The target is the transcriptional regulatory protein DpiA from Escherichia coli O6:H1: MTAPLTLLIVEDETPLAEMHAEYIRHIPGFSQILLAGNLAQARMMIERFKPGLILLDNYLPDGRGINLLHELVQAHYPGDVVFTTAASDMETVSEAVRCGVFDYLIKPIAYERLGQTLTRFRQRKHMLESIDSASQKQIDEMFNAYARGEPKDELPTGIDPLTLNAVRKLFKEPGVQHTAETVAQALTISRTTARRYLEYCASRHLIIAEIVHGKVGRPQRIYHSG

The starting design is a 73-residue minibinder: SEEEQERFLERIARETQSLLRELRRAGAPEEEVDDALEGEERRSQGRLSPIERLQILSIQYQNLREAFRRMNQ

Computed backbone of the complex, before any changes:
Amino acid sequence: MTAPLTLLIVEDETPLAEMHAEYIRHIPGFSQILLAGNLAQARMMIERFKPGLILLDNYLPDGRGINLLHELVQAHYPGDVVFTTAASDMETVSEAVRCGVFDYLIKPIAYERLGQTLTRFRQRKHMLESIDSASQKQIDEMFNAYARGEPKDELPTGIDPLTLNAVRKLFKEPGVQHTAETVAQALTISRTTARRYLEYCASRHLIIAEIVHGKVGRPQRIYHSG
Amino acid sequence: SEEEQERFLERIARETQSLLRELRRAGAPEEEVDDALEGEERRSQGRLSPIERLQILSIQYQNLREAFRRMNQ
Repeated sequence: MTAPLTLLIVEDETPLAEMHAEYIRHIPGFSQILLAGNLAQARMMIERFKPGLILLDNYLPDGRGINLLHELVQAHYPGDVVFTTAASDMETVSEAVRCGVFDYLIKPIAYERLGQTLTRFRQRKHMLESIDSASQKQIDEMFNAYARGEPKDELPTGIDPLTLNAVRKLFKEPGVQHTAETVAQALTISRTTARRYLEYCASRHLIIAEIVHGKVGRPQRIYHSG
Repeated sequence: SEEEQERFLERIARETQSLLRELRRAGAPEEEVDDALEGEERRSQGRLSPIERLQILSIQYQNLREAFRRMNQ
């Protein structure tokens, strides 16, 4: 049985923060959910309420969440962080991993994936609270429960390796250009799905994304092999 | 309660529509707007639970915000 926890959500989009909180209320073990719309509020709430878990967005009106993460690490803050970031910000993901975040989530945040993270966090916390003295088996189990937070060779949730390979094959020839529409048509998938994979590829520097302005009609995002 | 949850979901739906209107006034391509809303509508042929509606609204809202950000890059 896990002790109740305070969770802090740091997210400047109020409707989104409220939706996250509503979802989390259906997960047992989180007795208090706090919302901060910026880093200044987050720092005050961390000092006052000592949340055991912080869901931290990187881009906030008054700075970057990664800087708050560094502050917490330097202060030896005992709570854990789940970092959220855009698919295009892989350098920040690497930095968050080096800081020892419990997990990281790529936007758009799917609540199934968030639920998996929170379940693993509760399991780890339960194990830690149950230990009078450590055995090698208990230590190994703790590291196994944490392992899904490591940025290994795992693809983000919502990225299927077969579809990813199909998207990458479209850019095999040098100088090839695509849009979400042309990829969707070529692979018989939705434009939303195509965009998700294209943005993932761009975030990994496998392709280059650009916005073309000044054309007749609306701005357009194009992707090319570079 | 169920009643509070329904009022919350209705408010979030209105916030999502407000964001959609802002995106359109800013000149967003209709294709990107349509793609952000495409989501899980095919799966919604049956009755949706409040959690399923929350998941759909959350993804739609996030996609709309991302479309807005891409316009401004």

The site combines a helical stretch of the target, from Pro15 to His26, with nearby Glu13 and the segment from Lys107 to Tyr111. Target Pro15, Leu16, Met19, Tyr23 and Tyr111 offer hydrophobic surface, while Glu13, Glu18 and Glu22 supply negative charge. The binder meets this site with helices 1 and 4, and initially also touches the target around Arg191 and Arg218.

All structures here are computer models, and the binding outcomes are predicted from them rather than measured. Each design is built on, and compared with, the best one so far, called the reference.

## Design 1

With E3A+I12M+E15I, predicted affinity rises, and this design becomes the reference. The pose shifts, but binder Met12 still lies against target Pro15 and Met19. Binder Ile15 replaces a charged side chain beside target Pro15, plausibly a better match for that nonpolar ring. Binder position 3 has no lasting contact before or after. Because the edits arrive together, none can take sole credit.

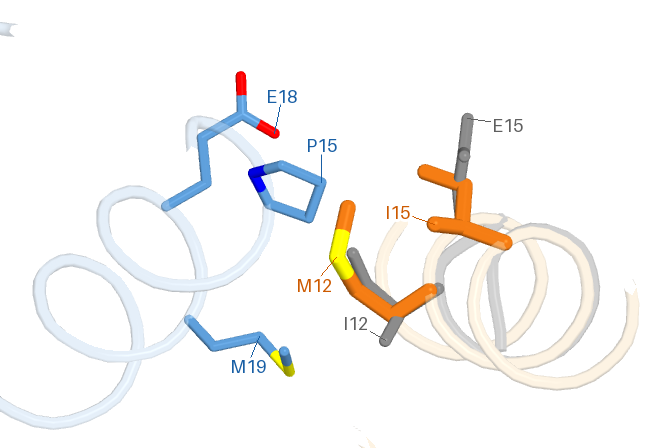
I12M+E15I near target Pro15, Glu18 and Met19 (blue), with old side chains in gray, new ones in orange and the old binder overlaid on the new pose. In every panel, a dashed line is a polar contact in that particular model; only those that persist from model to model count as bonds in the text.

## Design 2

L19K+Q55S+I59R ranks about the same, so the reference stays. Binder Ser55 touches target Tyr111 as glutamine did, and binder Arg59 keeps target Pro108 but loses Ala110. Binder Lys19 finds no stable partner, while Arg65 moves its salt bridge from target Glu13 to Glu11. This part of the interface seems able to absorb polar substitutions.

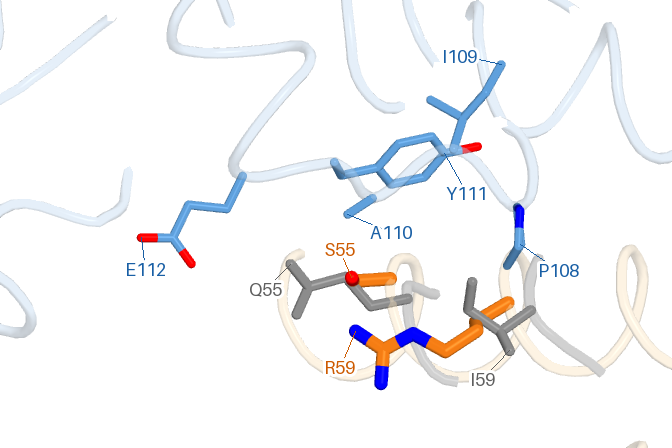
Q55S+I59R beside the target segment from Pro108 to Glu112.

## Design 3

I51H+I59L+R65I underperforms severely in silico and is dropped. Binder Ile65 cannot form the old salt bridge to target Glu13. Binder His51 still meets target Tyr23 and His26, whereas binder Leu59 retains only target Ala110. The changes also reach helix 1, where binder Phe8 leaves target Glu18 and Met19, and binder Gln5 loses its hydrogen bond to target His26. These scattered losses may together explain the fall.

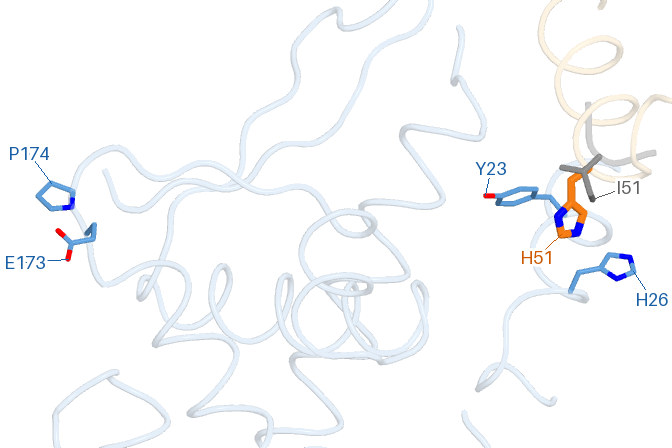
I51H with target Tyr23, His26, Glu173 and Pro174.

## Design 4

Predicted affinity falls with S58H+I59G+R65K, and the reference is kept. Binder His58 contacts target Met19 and Tyr111 but lacks serine's hydrogen bond to the tyrosine. Binder Gly59 gives up target Pro108 and Ala110, and binder Lys65 only grazes target Glu13. The pose shifts, and binder Gln62 loses its hydrogen bond to the target Ile109 backbone. Histidine may crowd the site, and glycine tends to destabilize helices.

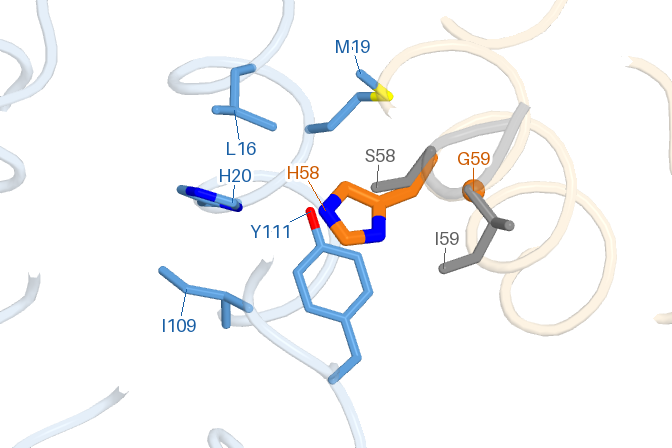
S58H+I59G near target Met19, Ile109 and Tyr111, with the old binder overlaid on the new pose.

## Design 5

R11H+Q55L+Q62Y is predicted to be harmless, but brings no gain and is not kept. Binder His11 loses the salt bridge to target Glu18. Binder Tyr62 gives up the backbone hydrogen bond to target Ile109 while adding contact with Lys107, and binder Leu55 reaches target Ala110 as well as Tyr111. Added packing may offset the lost polar bonds, or those bonds may contribute little.

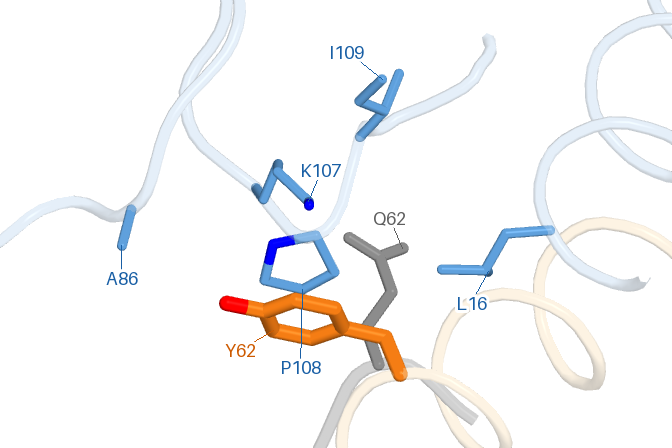
Q62Y among target Leu16, Lys107, Pro108 and Ile109.

## Design 6

T16I+I51L+Q55A+R65E is level with the reference by the score and does not replace it. Binder Glu65 now faces target Glu11 and Glu13, which should repel it. In a shifted pose, binder Leu51 keeps target His26, binder Ala55 meets target Leu162, and binder Ile16 stays unengaged. New contacts from binder Glu38 around target Thr188 may compensate. The salt bridge at binder position 65 therefore appears dispensable in at least this setting.

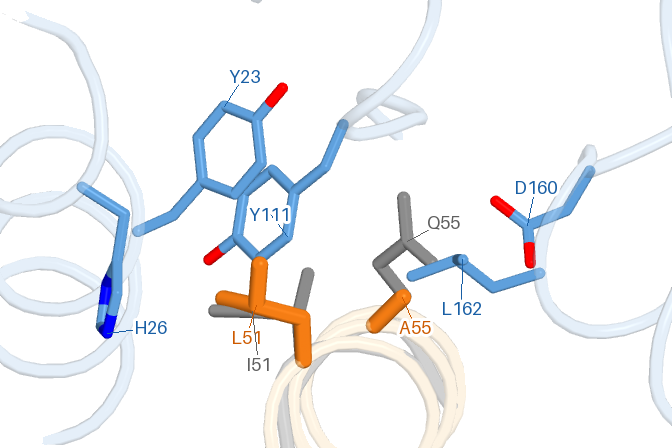
I51L+Q55A near target His26, Tyr111 and Leu162, with the old binder superimposed on the new pose.

## Design 7

M12I+E30P+S58A leaves predicted affinity about unchanged, and the reference stands. Binder Ile12 covers target Pro15 and Met19 as methionine does, and binder Pro30 has no lasting contact. Binder Ala58 cannot hydrogen bond to target Tyr111 but rests against it and Met19. Set beside Design 4, this suggests that small size matters more at position 58 than the hydroxyl does.

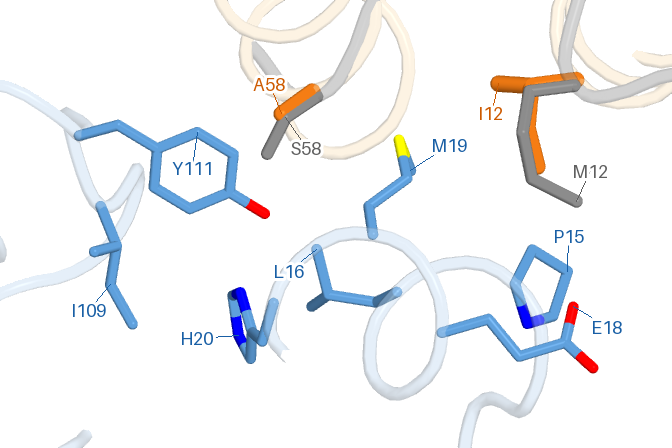
M12I+S58A with target residues including Pro15, Met19 and Tyr111.

## Design 8

M12Y+I15L+S58T ranks far worse and is discarded. The model cannot place this binder reliably, so there are no new contacts to interpret. In the reference, these positions cover target Pro15, Met19 and Tyr111. A bulky ring at binder position 12 or a branched side chain at 58 could disrupt that fit, though neither is tested alone.

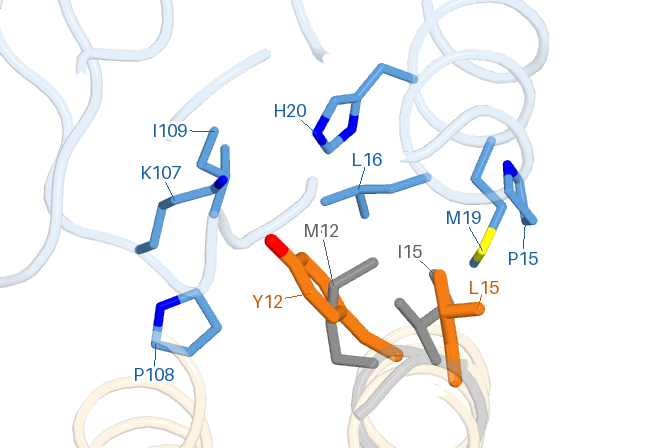
M12Y+I15L with target Pro15, Leu16 and Met19, the old binder overlaid on the new pose.

## Design 9

L19K+V33I+E38R+R43Q matches the reference in silico and is not carried forward. None of these binder positions holds the target steadily beforehand, and afterward only Lys19 brushes target Glu13. Binder Arg65 gains salt bridges to target Glu11 and Asp12, a reminder that extra charge pairs in a model need not improve its rank.

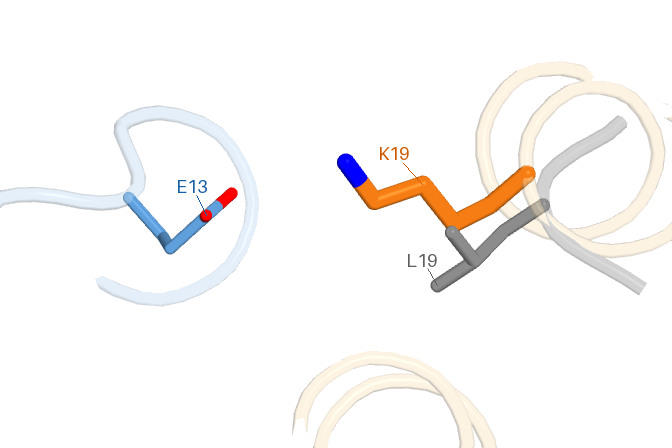
L19K beside target Glu13.

## Design 10

F8K+S49Y+L54A is predicted to be very harmful and is set aside. No dependable pose emerges, so only the old contacts offer clues. Binder Phe8 and Leu54 both press on target Met19 and Glu22, with the leucine also reaching Tyr23 and Tyr111, whereas binder Ser49 is peripheral. Swapping an aromatic ring for a charge while shortening the leucine probably strips out the hydrophobic center of the interface.

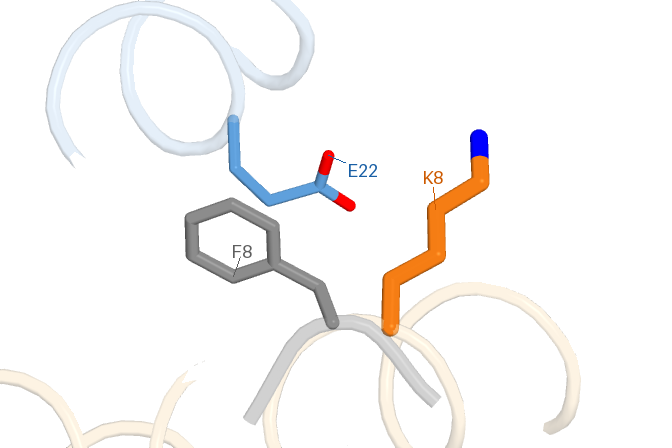
F8K near target Glu22, with the old binder superimposed on the new pose.

## Design 11

Predicted affinity falls steeply with F8R+S49K+Y61V, leaving the reference in place. Binder Tyr61 hydrogen bonds to target Glu13 and covers Pro15, Leu16 and Met19, but valine reaches only Met19. Binder Arg8 keeps target Glu22, loses Glu18 and Met19, and sits near the like charge of target Arg25. Binder Lys49 is unengaged. The shifted pose gains salt bridges elsewhere, which apparently cannot replace the two aromatic rings.

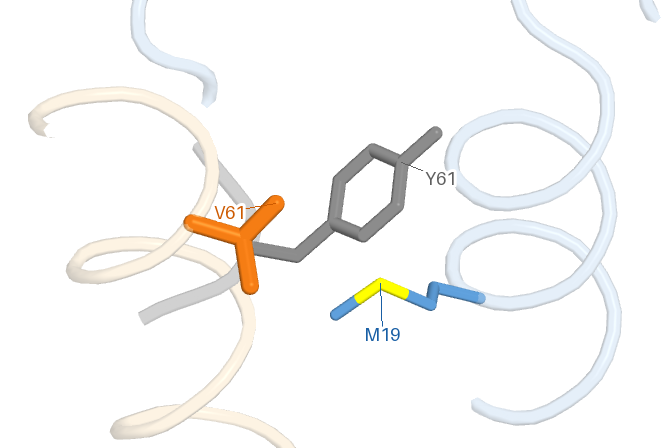
Y61V beside target Met19, with the old binder overlaid on the new pose.

## Design 12

I51L+Q55S+I56L+S58A ties with the reference, which is retained. Binder Leu51 keeps target His26 and trades Tyr23 for Leu162, while binder Leu56 stays off the interface. Binder Ser55 and Ala58 both touch target Tyr111. As in Design 7, the hydrogen bond from position 58 disappears without a net predicted cost.

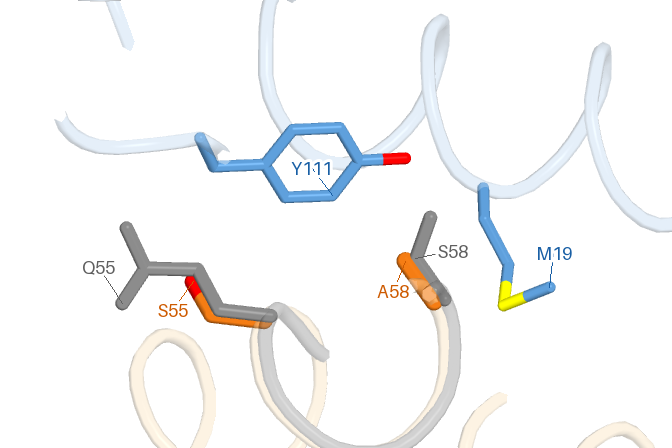
Q55S+S58A near target Met19 and Tyr111, with the old binder laid over the new pose.

## Design 13

E40S+I51L+Q55A is slightly superior by the score and becomes the reference. Binder Leu51 holds target His26 but no longer Tyr23, binder Ala55 preserves the contact with target Tyr111, and binder position 40 has no stable partner either way. The contacts do not explain this small gain.

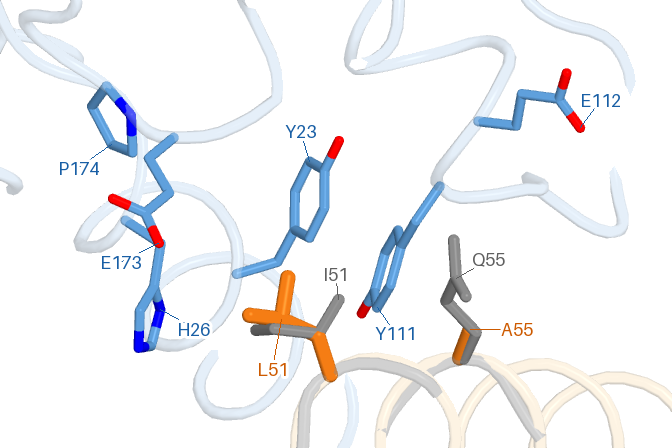
I51L+Q55A with target residues including Tyr23, His26 and Tyr111.

## Design 14

S18E+R42E+A55S is predicted to be neutral, so the reference stays. Neither new glutamate on the binder engages the target, which may be why the added negative charge matters so little. Binder Ser55 sits against target Tyr111 just as alanine does.

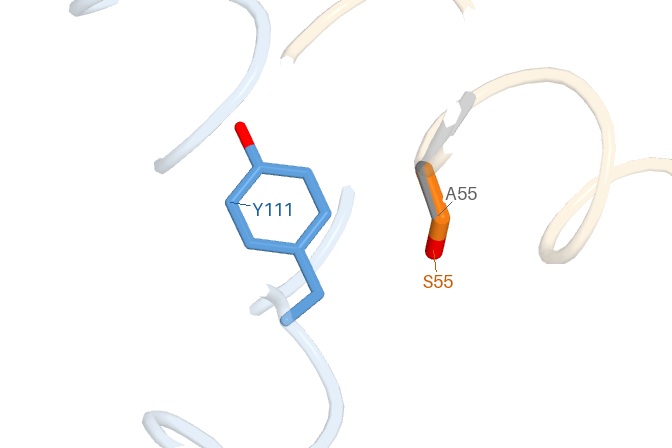
A55S next to target Tyr111.

## Design 15

Predicted affinity holds steady with L19K+R42E+A55S+I59R, and the edits are not adopted. Binder Arg59 loses isoleucine's contacts with target Pro108 and Ala110. Binder Ser55 and Lys19 only skim target Tyr111 and Glu13, respectively, and binder Glu42 remains unengaged. Packing at position 59 looks optional, although new salt bridges from binder Arg65 to target Glu11 and Asp12 could mask a cost.

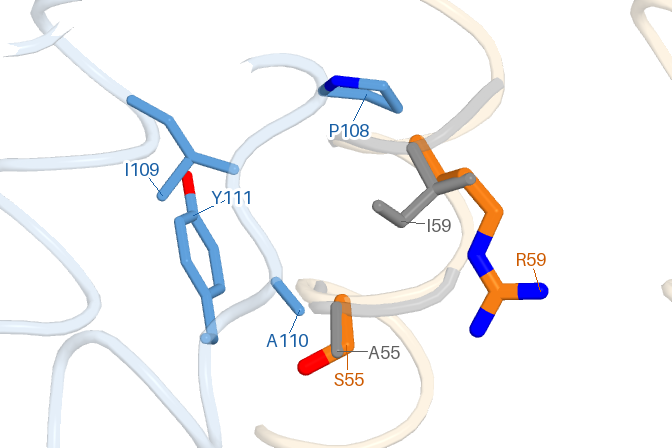
A55S+I59R along target Pro108, Ile109, Ala110 and Tyr111.

## Design 16

R7A+E22A+R43L+A55S narrowly outperforms the reference in silico and takes its place. Binder positions 7, 22 and 43 make no lasting target contact before or after, and binder Ser55 touches target Tyr111 more lightly than alanine did. The interface offers no clear reason for the gain. Alanine favors helices, so an effect on binder helix 1 is possible.

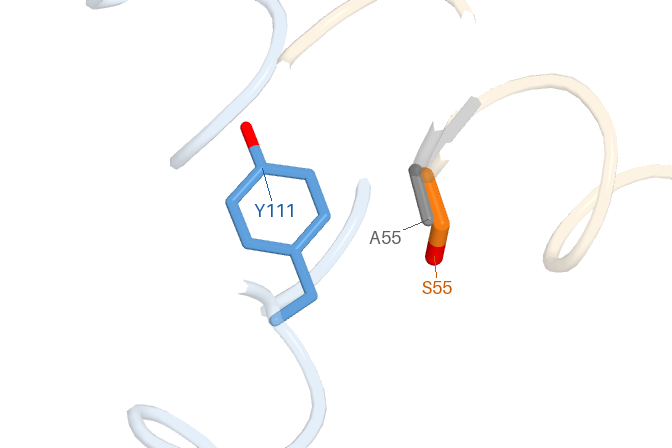
A55S and the neighboring target Tyr111.

## Design 17

M12I+Q17R+S55A+S58A ranks worse and is not kept. Binder Ile12 retains target Pro15 and Met19, binder Arg17 is unengaged, and binder Ala55 still only grazes target Tyr111. The visible loss is the hydrogen bond from binder Ser58 to that tyrosine. Yet M12I and S58A are tolerated together in Design 7, so the cost may depend on the surrounding sequence or on the other edits.

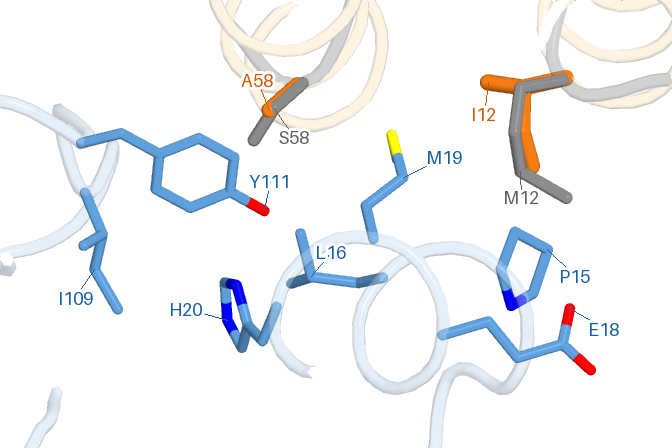
M12I+S58A amid target Pro15, Met19, Ile109 and Tyr111.

## What the target wants

Design 16 is the best overall and ranks far better than the start. It accumulates the edits of Designs 1, 13 and 16, amounting to E3A+R7A+I12M+E15I+E22A+E40S+R43L+I51L+Q55S, and its interface is modeled with confidence.

Its sequence is: SEAEQEAFLERMARITQSLLRALRRAGAPEEEVDDALEGSERLSQGRLSPLERLSILSIQYQNLREAFRRMNQ

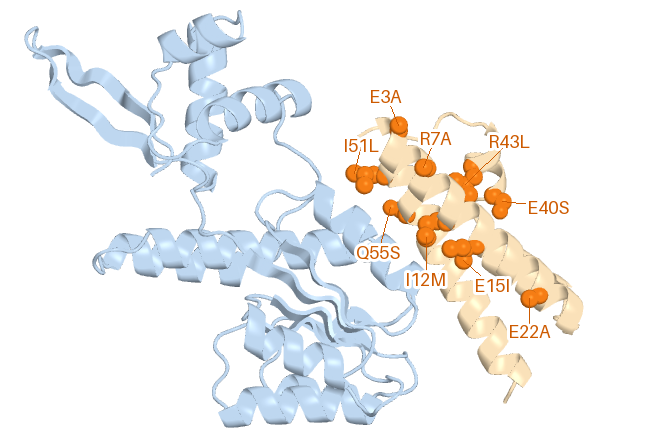
The whole final complex, with the target in pale blue, the binder in pale orange and side chains that differ from the start as orange spheres.

The predictions favor hydrophobic cover over target Pro15, Leu16 and Met19. On the binder, aromatic Phe8 and Tyr61 and aliphatic Leu54 appear to carry the interface, all converging on target Met19. Methionine or isoleucine at binder position 12 and isoleucine at 15 extend the cover across target Pro15. Binder position 58 suits a small residue, with serine the safer choice since it can hydrogen bond to target Tyr111.

Around this center, the best design pairs binder Gln5 with target His26, binder Arg11 with target Glu18, binder Gln62 with the target Ile109 backbone, and binder Arg65 with target Glu13. The last three are each replaced in some design without a net predicted loss. Binder position 51 accepts leucine or isoleucine, 59 accepts isoleucine or arginine, and 55 takes a range of side chains.

The predictions disfavor combinations that put a charge at binder position 8, shrink 54 or 61, or add bulk at 12 or 58. Both designs that change 59 and 65 together also rank lower. Since every design carries several edits, these warnings apply most firmly to the combinations, and the safest course is to preserve the hydrophobic center while varying its rim.